An arginine on a helix, its positive charge set amid proline and leucine side chains, marks the site addressed here on a STAS/SEC14 domain-containing protein from Hymenobacter. The binder is a helical minibinder of 73 residues that meets this target mainly through its second helix. All structures and changes in binding described below come from computation, not from experiment.

Target sequence: MATFSNNAFSLEYRADLGILIGRWLHALPPPELQGTYEAMLEAAKEYGNCRFWLLDLRRRPLAGPDLNEWFREQFSPQIASALGGPLFTAYLAGPHQRLAAESTEMELHLRHAATLDSYPLFYDDEAEAVIWLTDQQERAGVRTAQTSSSE

Starting design: SKEKRKIKKKIIRFLESIIKNNKFTSKEENILLYYLSKLKSIVDIGEDSEELDKKFIEILGKFLDYLFEIFSK

Modelled complex:
Amino acid sequence: MATFSNNAFSLEYRADLGILIGRWLHALPPPELQGTYEAMLEAAKEYGNCRFWLLDLRRRPLAGPDLNEWFREQFSPQIASALGGPLFTAYLAGPHQRLAAESTEMELHLRHAATLDSYPLFYDDEAEAVIWLTDQQERAGVRTAQTSSSE
Amino acid sequence: SKEKRKIKKKIIRFLESIIKNNKFTSKEENILLYYLSKLKSIVDIGEDSEELDKKFIEILGKFLDYLFEIFSK
């Protein structure tokens, strides 16, 4: 299932879940970090315009202001249009990572993201994140409801 | 203290039930779940800190303010 991987970043499409998974295994310089997001979008196009992403930030330092600006201004606005529908992104982050984001600035970001049909959320538990992404697939009519979750 | 952590967890479970038992738009759910995630992260840090207590109350207020905004439409 892995489609792209190097020492710092693992990219996998889980066809059984309909989820594109990106995991940062350690820090990357900003140009390479930007490249990992571009690789996510290219993989999403390859895998049927996948709009359900899981991004594991638990081993990655917080991105600096330059990458955050690029993501917000250049990368993020195009994704839903390129994939033909709303983007749902579950970020895996530790408690300190989740708390470190400024809540006022993040609230404005979430409201702005919604105008671009993008819905990012943060989780510490991967199973909970997968459940949420699966729920969004069901609401969108992309996935038939699963029966028991006793996997 | 243990009592404060217990109360915060009860509050979080109540807010979870509000989200689960109502039909919100994707935007509304996203913002509510964002605030909920922040509340959970404060509890998960586990430090007994006046700064974190104040942050918890601040974020809880934002959750409730947004909820009232939704229901007042």

In the starting model, that arginine, target Arg98, forms a hydrogen bond with binder Ser37 and a salt bridge with binder Asp44. Substitutions are always in the binder, and each variant is built on, and compared with, the best design so far.

## Variant 1: K27W+Y34I

K27W+Y34I scores below the starting design and is dropped. Originally, binder Lys27 rests against target Ala114, near the like-charged Arg111, and binder Tyr34 lies on target Met106 and Leu110. The variant cannot be placed reliably on the target, so its contacts are unknown, and neither helix 2 substitution can be blamed alone.

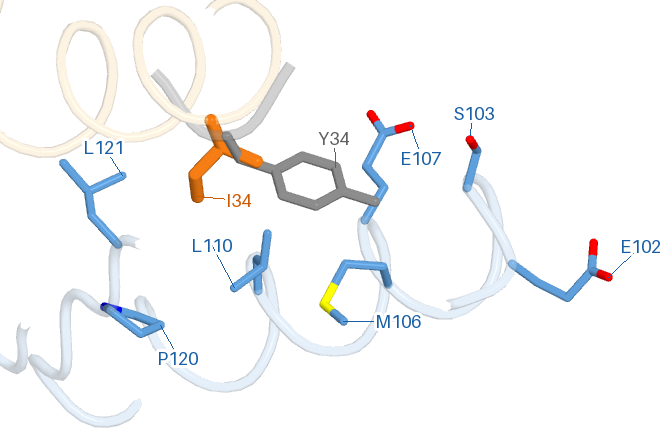
Y34I is shown with the old side chain in gray, the new one in orange and target residues, including Met106, Glu107 and Leu110, in blue. Only one of the repeated predictions is pictured each time, with dashes for its possible hydrogen bonds; the text counts only contacts that most of the models share.

## Variant 2: I31F

I31F, in helix 2, leaves predicted binding about the same, and the starting design stays. Binder Ile31 only grazes target Leu110 and Arg111, whereas phenylalanine packs against both and against Glu107. Binder Leu33 also reaches target Trp132. These added contacts bring no clear benefit here.

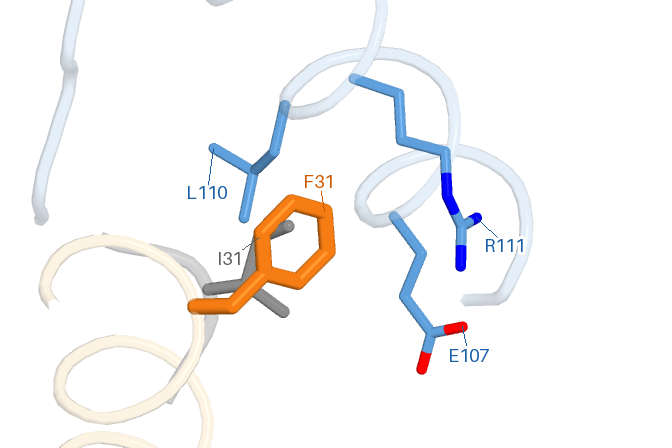
I31F is shown beside target Glu107, Leu110 and Arg111.

## Variant 3: S26Y

With S26Y the modelled interface improves, and the substitution is carried forward. Early in helix 2, binder Ser26 touches only target Tyr119. Tyrosine keeps that contact and extends to target Pro86, Phe88 and Arg139. Its broad ring probably covers a largely nonpolar surface that serine is too small to span.

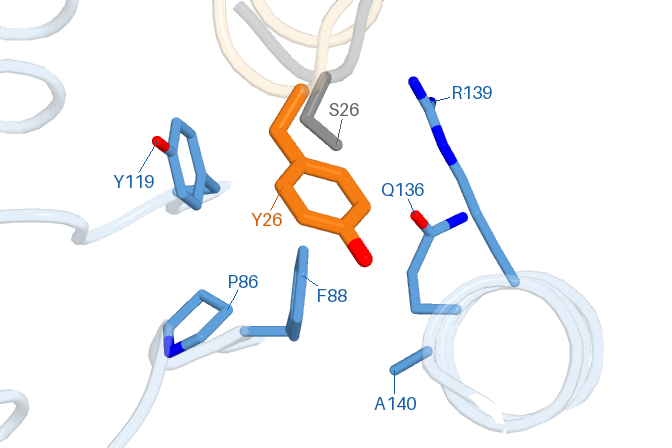
S26Y is shown among target residues including Pro86, Phe88, Tyr119 and Arg139.

## Variant 4: Y35R

Y35R scores level with the best design so far and is not kept. The hydrogen bond from binder Tyr35 to target Glu107 becomes a salt bridge, but the new arginine also lies near the positive target Arg111. Binder Ile31, Ser37 and Lys38 lose contacts with target Leu110, Arg98 and Ala101, respectively. Repulsion and these losses may offset the charge pairing.

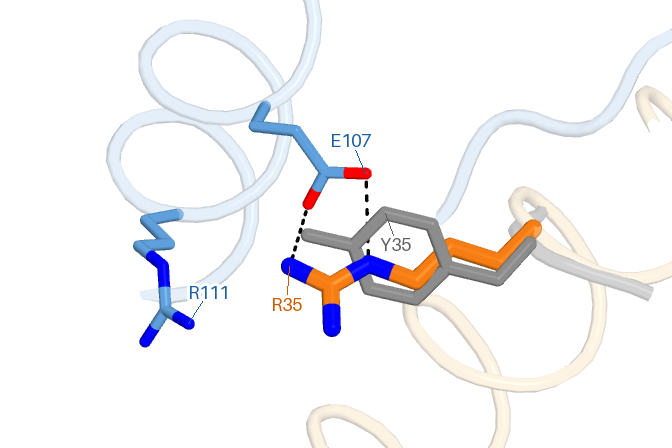
Y35R is shown with target Glu107 and Arg111.

## Variant 5: Y26P+L33F

Y26P+L33F is predicted to impair binding severely and is discarded. Beforehand, binder Tyr26 covers target Pro86, Phe88, Tyr119 and Arg139, and binder Leu33 meets target Leu121. The variant yields no trustworthy model of the complex. Proline removes the aromatic ring and may disturb helix 2, while phenylalanine may crowd the interface, but their effects cannot be separated.

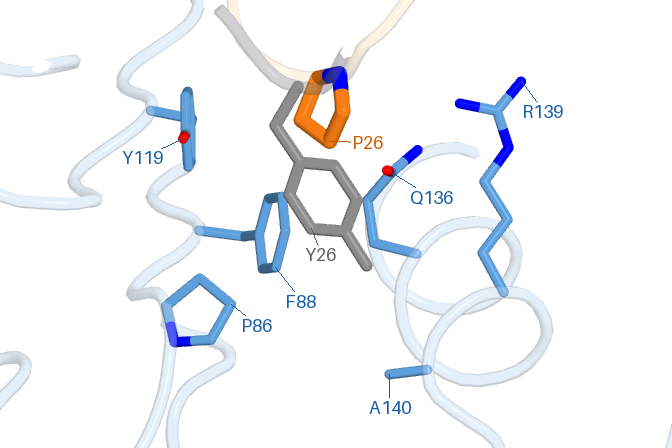
Y26P is shown with target residues including Pro86, Phe88, Tyr119 and Arg139.

## Variant 6: I31F

I31F, now made in the binder carrying Tyr26, scores above the best design so far and is retained. Isoleucine contacts only target Leu110, while the ring also lies along Glu107 and Arg111, whose side chains offer nonpolar stems. Binder Lys62 gains a salt bridge to target Glu107, and binder Glu69 loses one to target Arg111. The ring has the same partners as in variant 2, so its value apparently depends on the surrounding design.

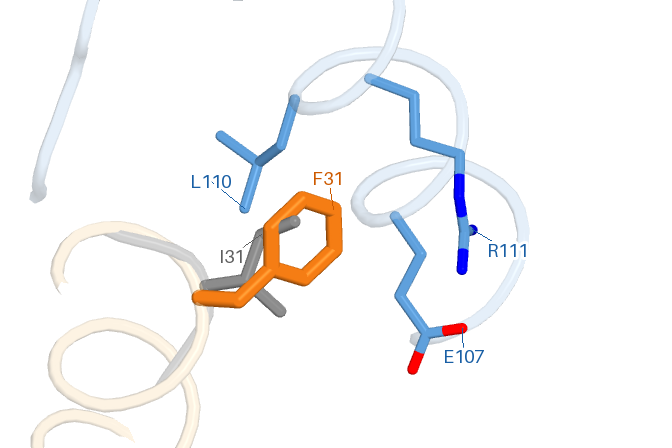
I31F is shown against target Glu107, Leu110 and Arg111.

## Variant 7: N30M+D44R

The calculation favors N30M+D44R, and both substitutions are kept. Binder Asn30 contacts target Tyr119, and the longer, nonpolar methionine adds target Leu110 and Leu121. Binder Asp44 pairs with target Arg98 but sits near the like-charged Asp124. Arginine instead forms salt bridges with target Asp124 and Glu128, and binder Ser41 gains a hydrogen bond to that aspartate. Better packing, better charge matching or both could account for the gain.

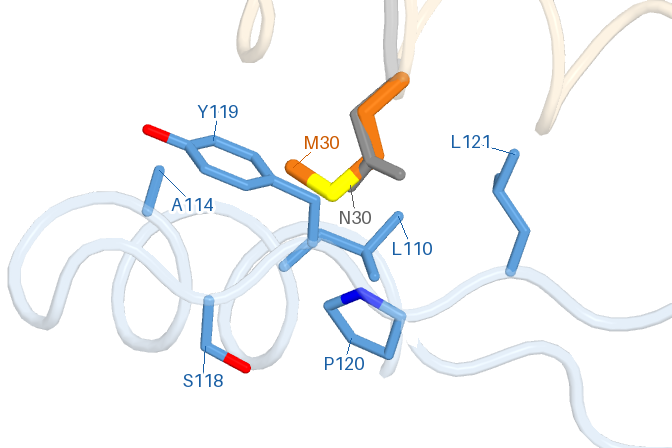
N30M is shown with target residues including Leu110, Tyr119 and Leu121.

## Variant 8: R44Y

R44Y is predicted to be harmless but no help, so arginine stays. Tyrosine gives up the salt bridges to target Asp124 and Glu128 and finds no lasting partner. Binder Ser41, Ile42 and Ile45 also lose contacts, while binder Tyr34 gains one with target Glu107. The salt bridges thus seem dispensable, suggesting that variant 7 benefits from methionine, from removing aspartate, or from both.

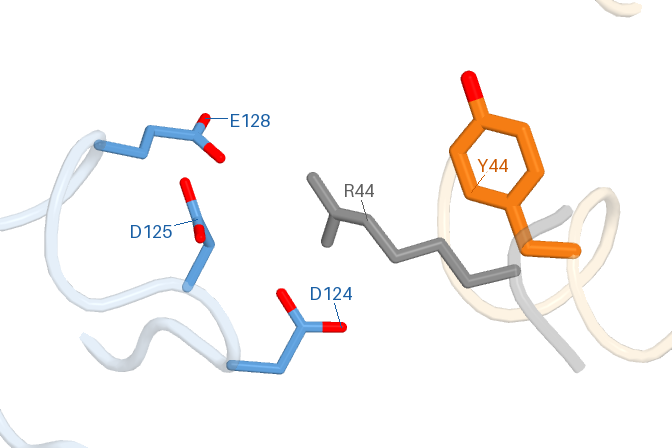
R44Y is shown near target Asp124, Asp125 and Glu128.

## Variant 9: K38Y

K38Y is predicted to improve binding and is adopted. Midway along helix 2, binder Lys38 merely brushes target Arg98, Leu99, Ala101 and Ser103. Tyrosine settles against target Arg98 and Leu99, and binder Tyr34 gains packing and a backbone hydrogen bond with that arginine. A flat ring plausibly suits this surface better than a flexible, positive side chain.

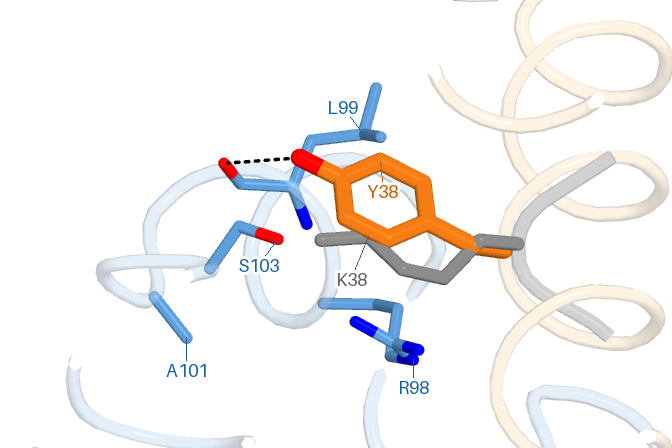
K38Y is shown with target Arg98, Leu99, Ala101 and Ser103.

## Variant 10: L33A

The modelled interface deteriorates with L33A, and leucine is retained. Both side chains touch target Leu121, so no lost partner explains the result. Alanine probably buries less of this nonpolar part of the target strand.

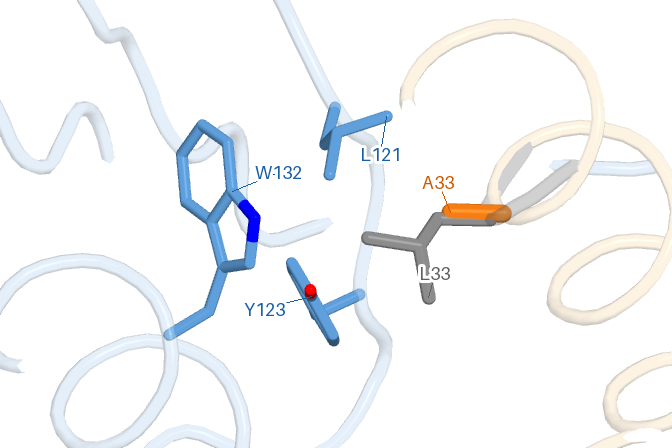
L33A is shown beside target Leu121, Tyr123 and Trp132.

## Variant 11: F31W

F31W makes little difference to predicted binding and is not carried forward. Tryptophan lies on target Glu107, Leu110 and Arg111 just as phenylalanine does, while binder Tyr35 loses its packing against target Glu107. The patch seems to accept a larger ring without rewarding it.

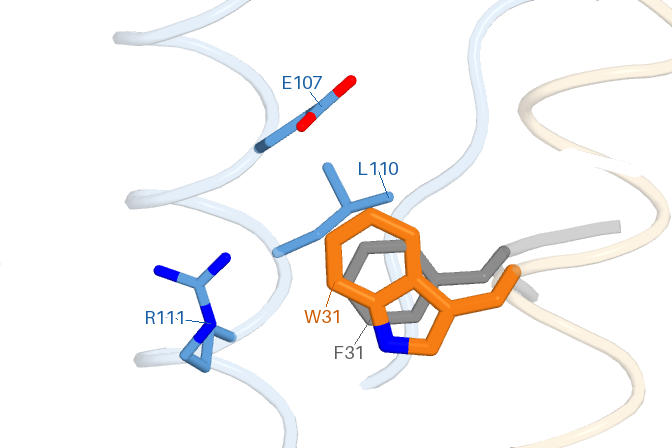
F31W is shown with target Glu107, Leu110 and Arg111.

## Variant 12: Y26G

Y26G is disfavored by the calculation and is set aside. Glycine maintains none of the tyrosine's contacts with target Phe88, Tyr119 and Arg139. Binder Lys27, Phe31 and Tyr34 also lose packing with target Ala114, Glu107 and Arg98, respectively. As in variant 3, a large side chain appears useful here, and glycine may additionally loosen the helix.

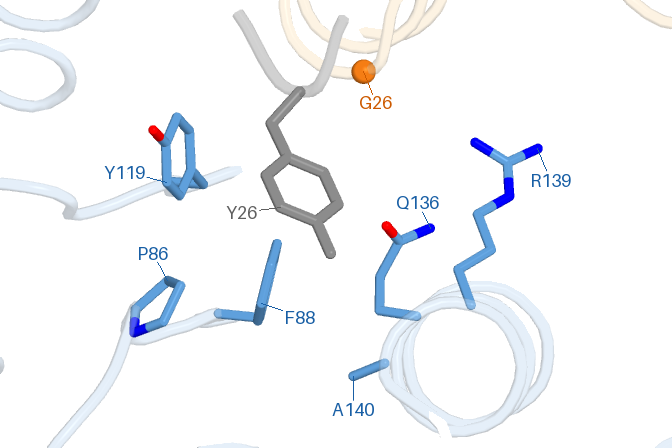
Y26G is shown among target residues including Phe88, Tyr119 and Arg139.

## Variant 13: K27L

K27L is neutral in the calculation, so lysine remains. Binder Lys27 leans on target Ala114, close to the positive Arg111. Leucine removes that like-charge pairing but only skims target Ala114 and Tyr119. Either the repulsion is minor or weaker packing cancels its relief.

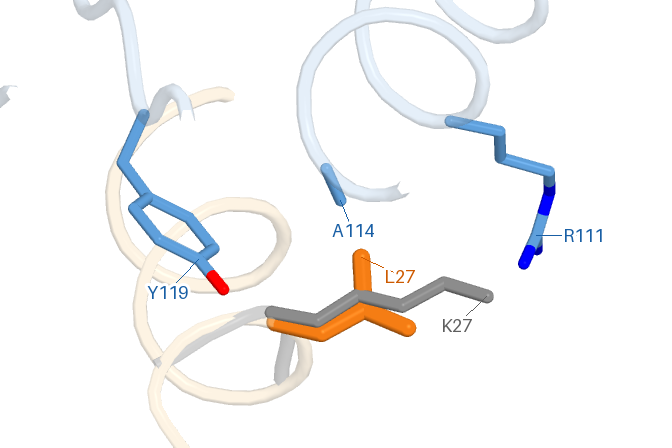
K27L is shown near target Arg111, Ala114 and Tyr119.

## Variant 14: M30W

M30W scores about the same as the best design so far and is not adopted. Tryptophan keeps methionine's contacts with target Leu110, Tyr119 and Leu121, adds Ala114 and Pro120, and hydrogen-bonds to the Pro120 backbone. Among other shifts, binder Lys27 moves from target Ala114 to Tyr119, and binder Tyr34 loses packing with target Arg98. Such rearrangements may cancel the value of the added contacts.

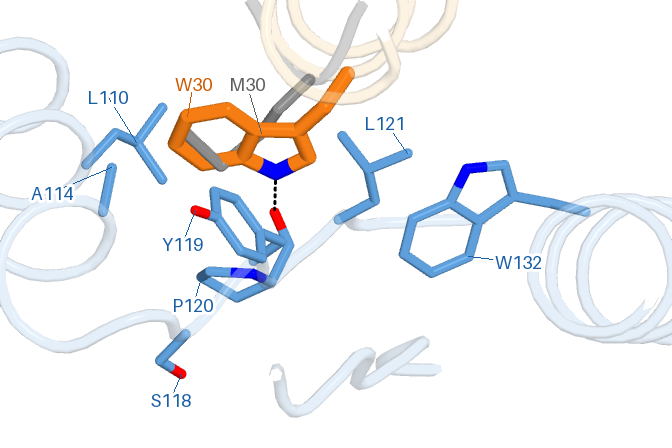
M30W is shown with target residues including Leu110, Ala114, Tyr119, Pro120 and Leu121.

## Variant 15: E47D

Predicted binding is essentially unchanged by E47D, and glutamate stays. The position lies in the binder loop after helix 2, where neither side chain engages the target consistently. Shortening it while keeping its charge would be expected to matter little.

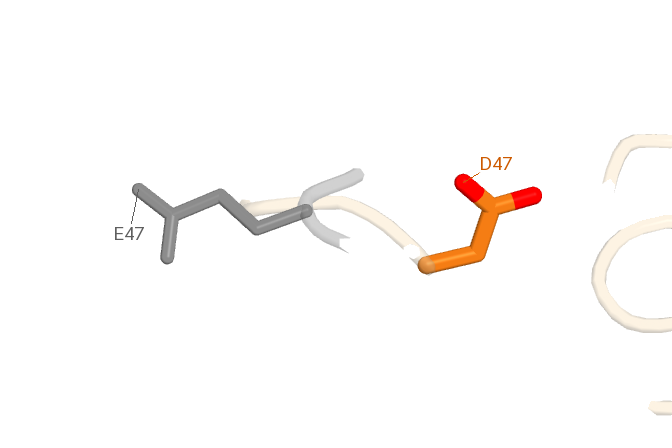
E47D is shown with the old binder laid onto the new pose and no target residue close enough to draw.

## Variant 16: F31N

F31N is predicted to be very harmful and is rejected. Binder Phe31 spans target Glu107, Leu110 and Arg111, whereas asparagine makes only glancing contact with Leu110. Together with the isoleucine and tryptophan results, this suggests that the target helix calls for nonpolar bulk, which a small polar amide cannot supply.

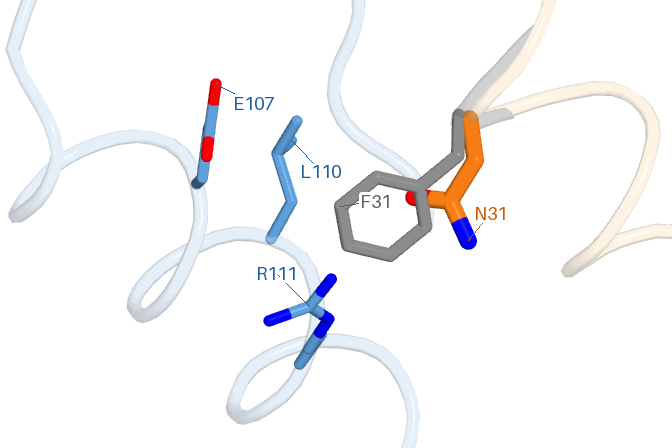
F31N is shown beside target Glu107, Leu110 and Arg111.

## Variant 17: S37N

S37N is predicted to be helpful and is carried forward. Binder Ser37 hydrogen-bonds to the backbone of target Phe122. Asparagine preserves that bond and packs against target Tyr123, and the residue also makes a backbone hydrogen bond with target Arg98. The slightly longer side chain probably fills the space better while still satisfying the polar edge of the strand.

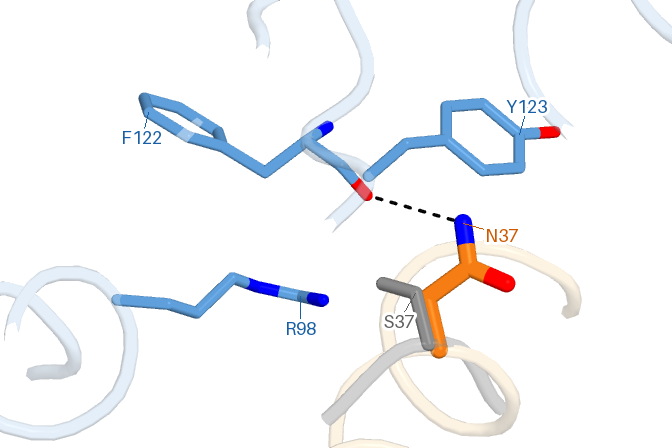
S37N is shown with target Arg98, Phe122 and Tyr123.

## Variant 18: Y38H

With Y38H the modelled interface is about as good as before, and tyrosine is kept. Histidine retains packing with target Leu99 and Glu102 and adds Arg98. Binder Leu33 gains contact with target Trp132, while binder Tyr35 loses its hydrogen bond to target Glu107. Either flat ring appears to serve here.

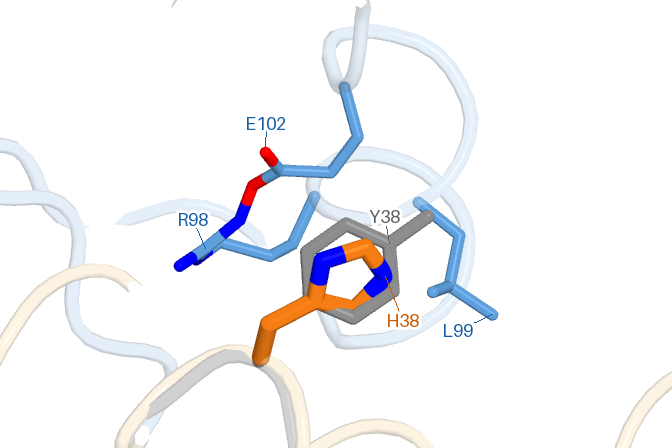
Y38H is shown against target Arg98, Leu99 and Glu102.

## The resulting design

The best design overall is variant 17, which carries S26Y+N30M+I31F+S37N+K38Y+D44R. It scores far above the starting design, and its interface is predicted with confidence.

Final design: SKEKRKIKKKIIRFLESIIKNNKFTYKEEMFLLYYLNYLKSIVRIGEDSEELDKKFIEILGKFLDYLFEIFSK

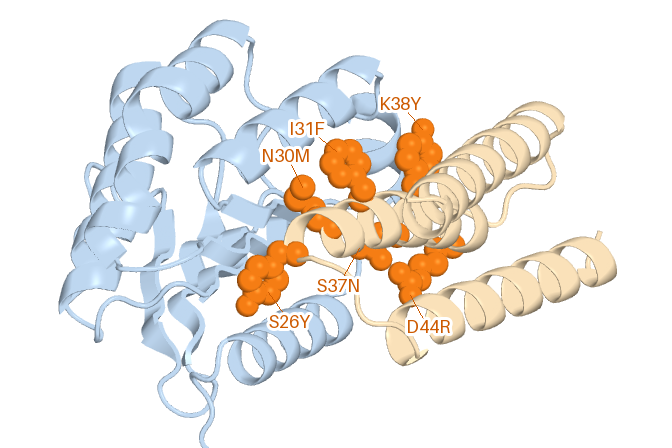
The whole final complex is shown with the target in pale blue, the binder in pale orange and the side chains that differ from the start as orange spheres.

The predictions favor a binder helix that lays large nonpolar and aromatic side chains across the target's helices and strands. Binder position 26 does best with tyrosine over target Phe88, Tyr119 and Arg139. Position 31 suits phenylalanine or tryptophan against target Glu107, Leu110 and Arg111, and position 38 suits tyrosine or histidine on target Leu99. Leucine at binder position 33 and methionine or tryptophan at 30 cover target Leu121.

Among the binder's polar residues, asparagine is favored over serine at 37, between target Arg98 and the Phe122 backbone. Binder Glu29, Lys40, Arg44 and Lys62 meet opposite charges in the model, although tyrosine does about as well at 44 and the others are untested. Binder Tyr34 contacts target Arg98, Glu102, Met106 and Leu110, but is never varied alone.

The predictions disfavor small side chains at binder positions 26, 31 and 33, especially asparagine at 31, as well as the combinations K27W+Y34I and Y26P+L33F. They chiefly reward covering the target's nonpolar patches, and give little extra for a new salt bridge or a larger ring where a patch is already covered.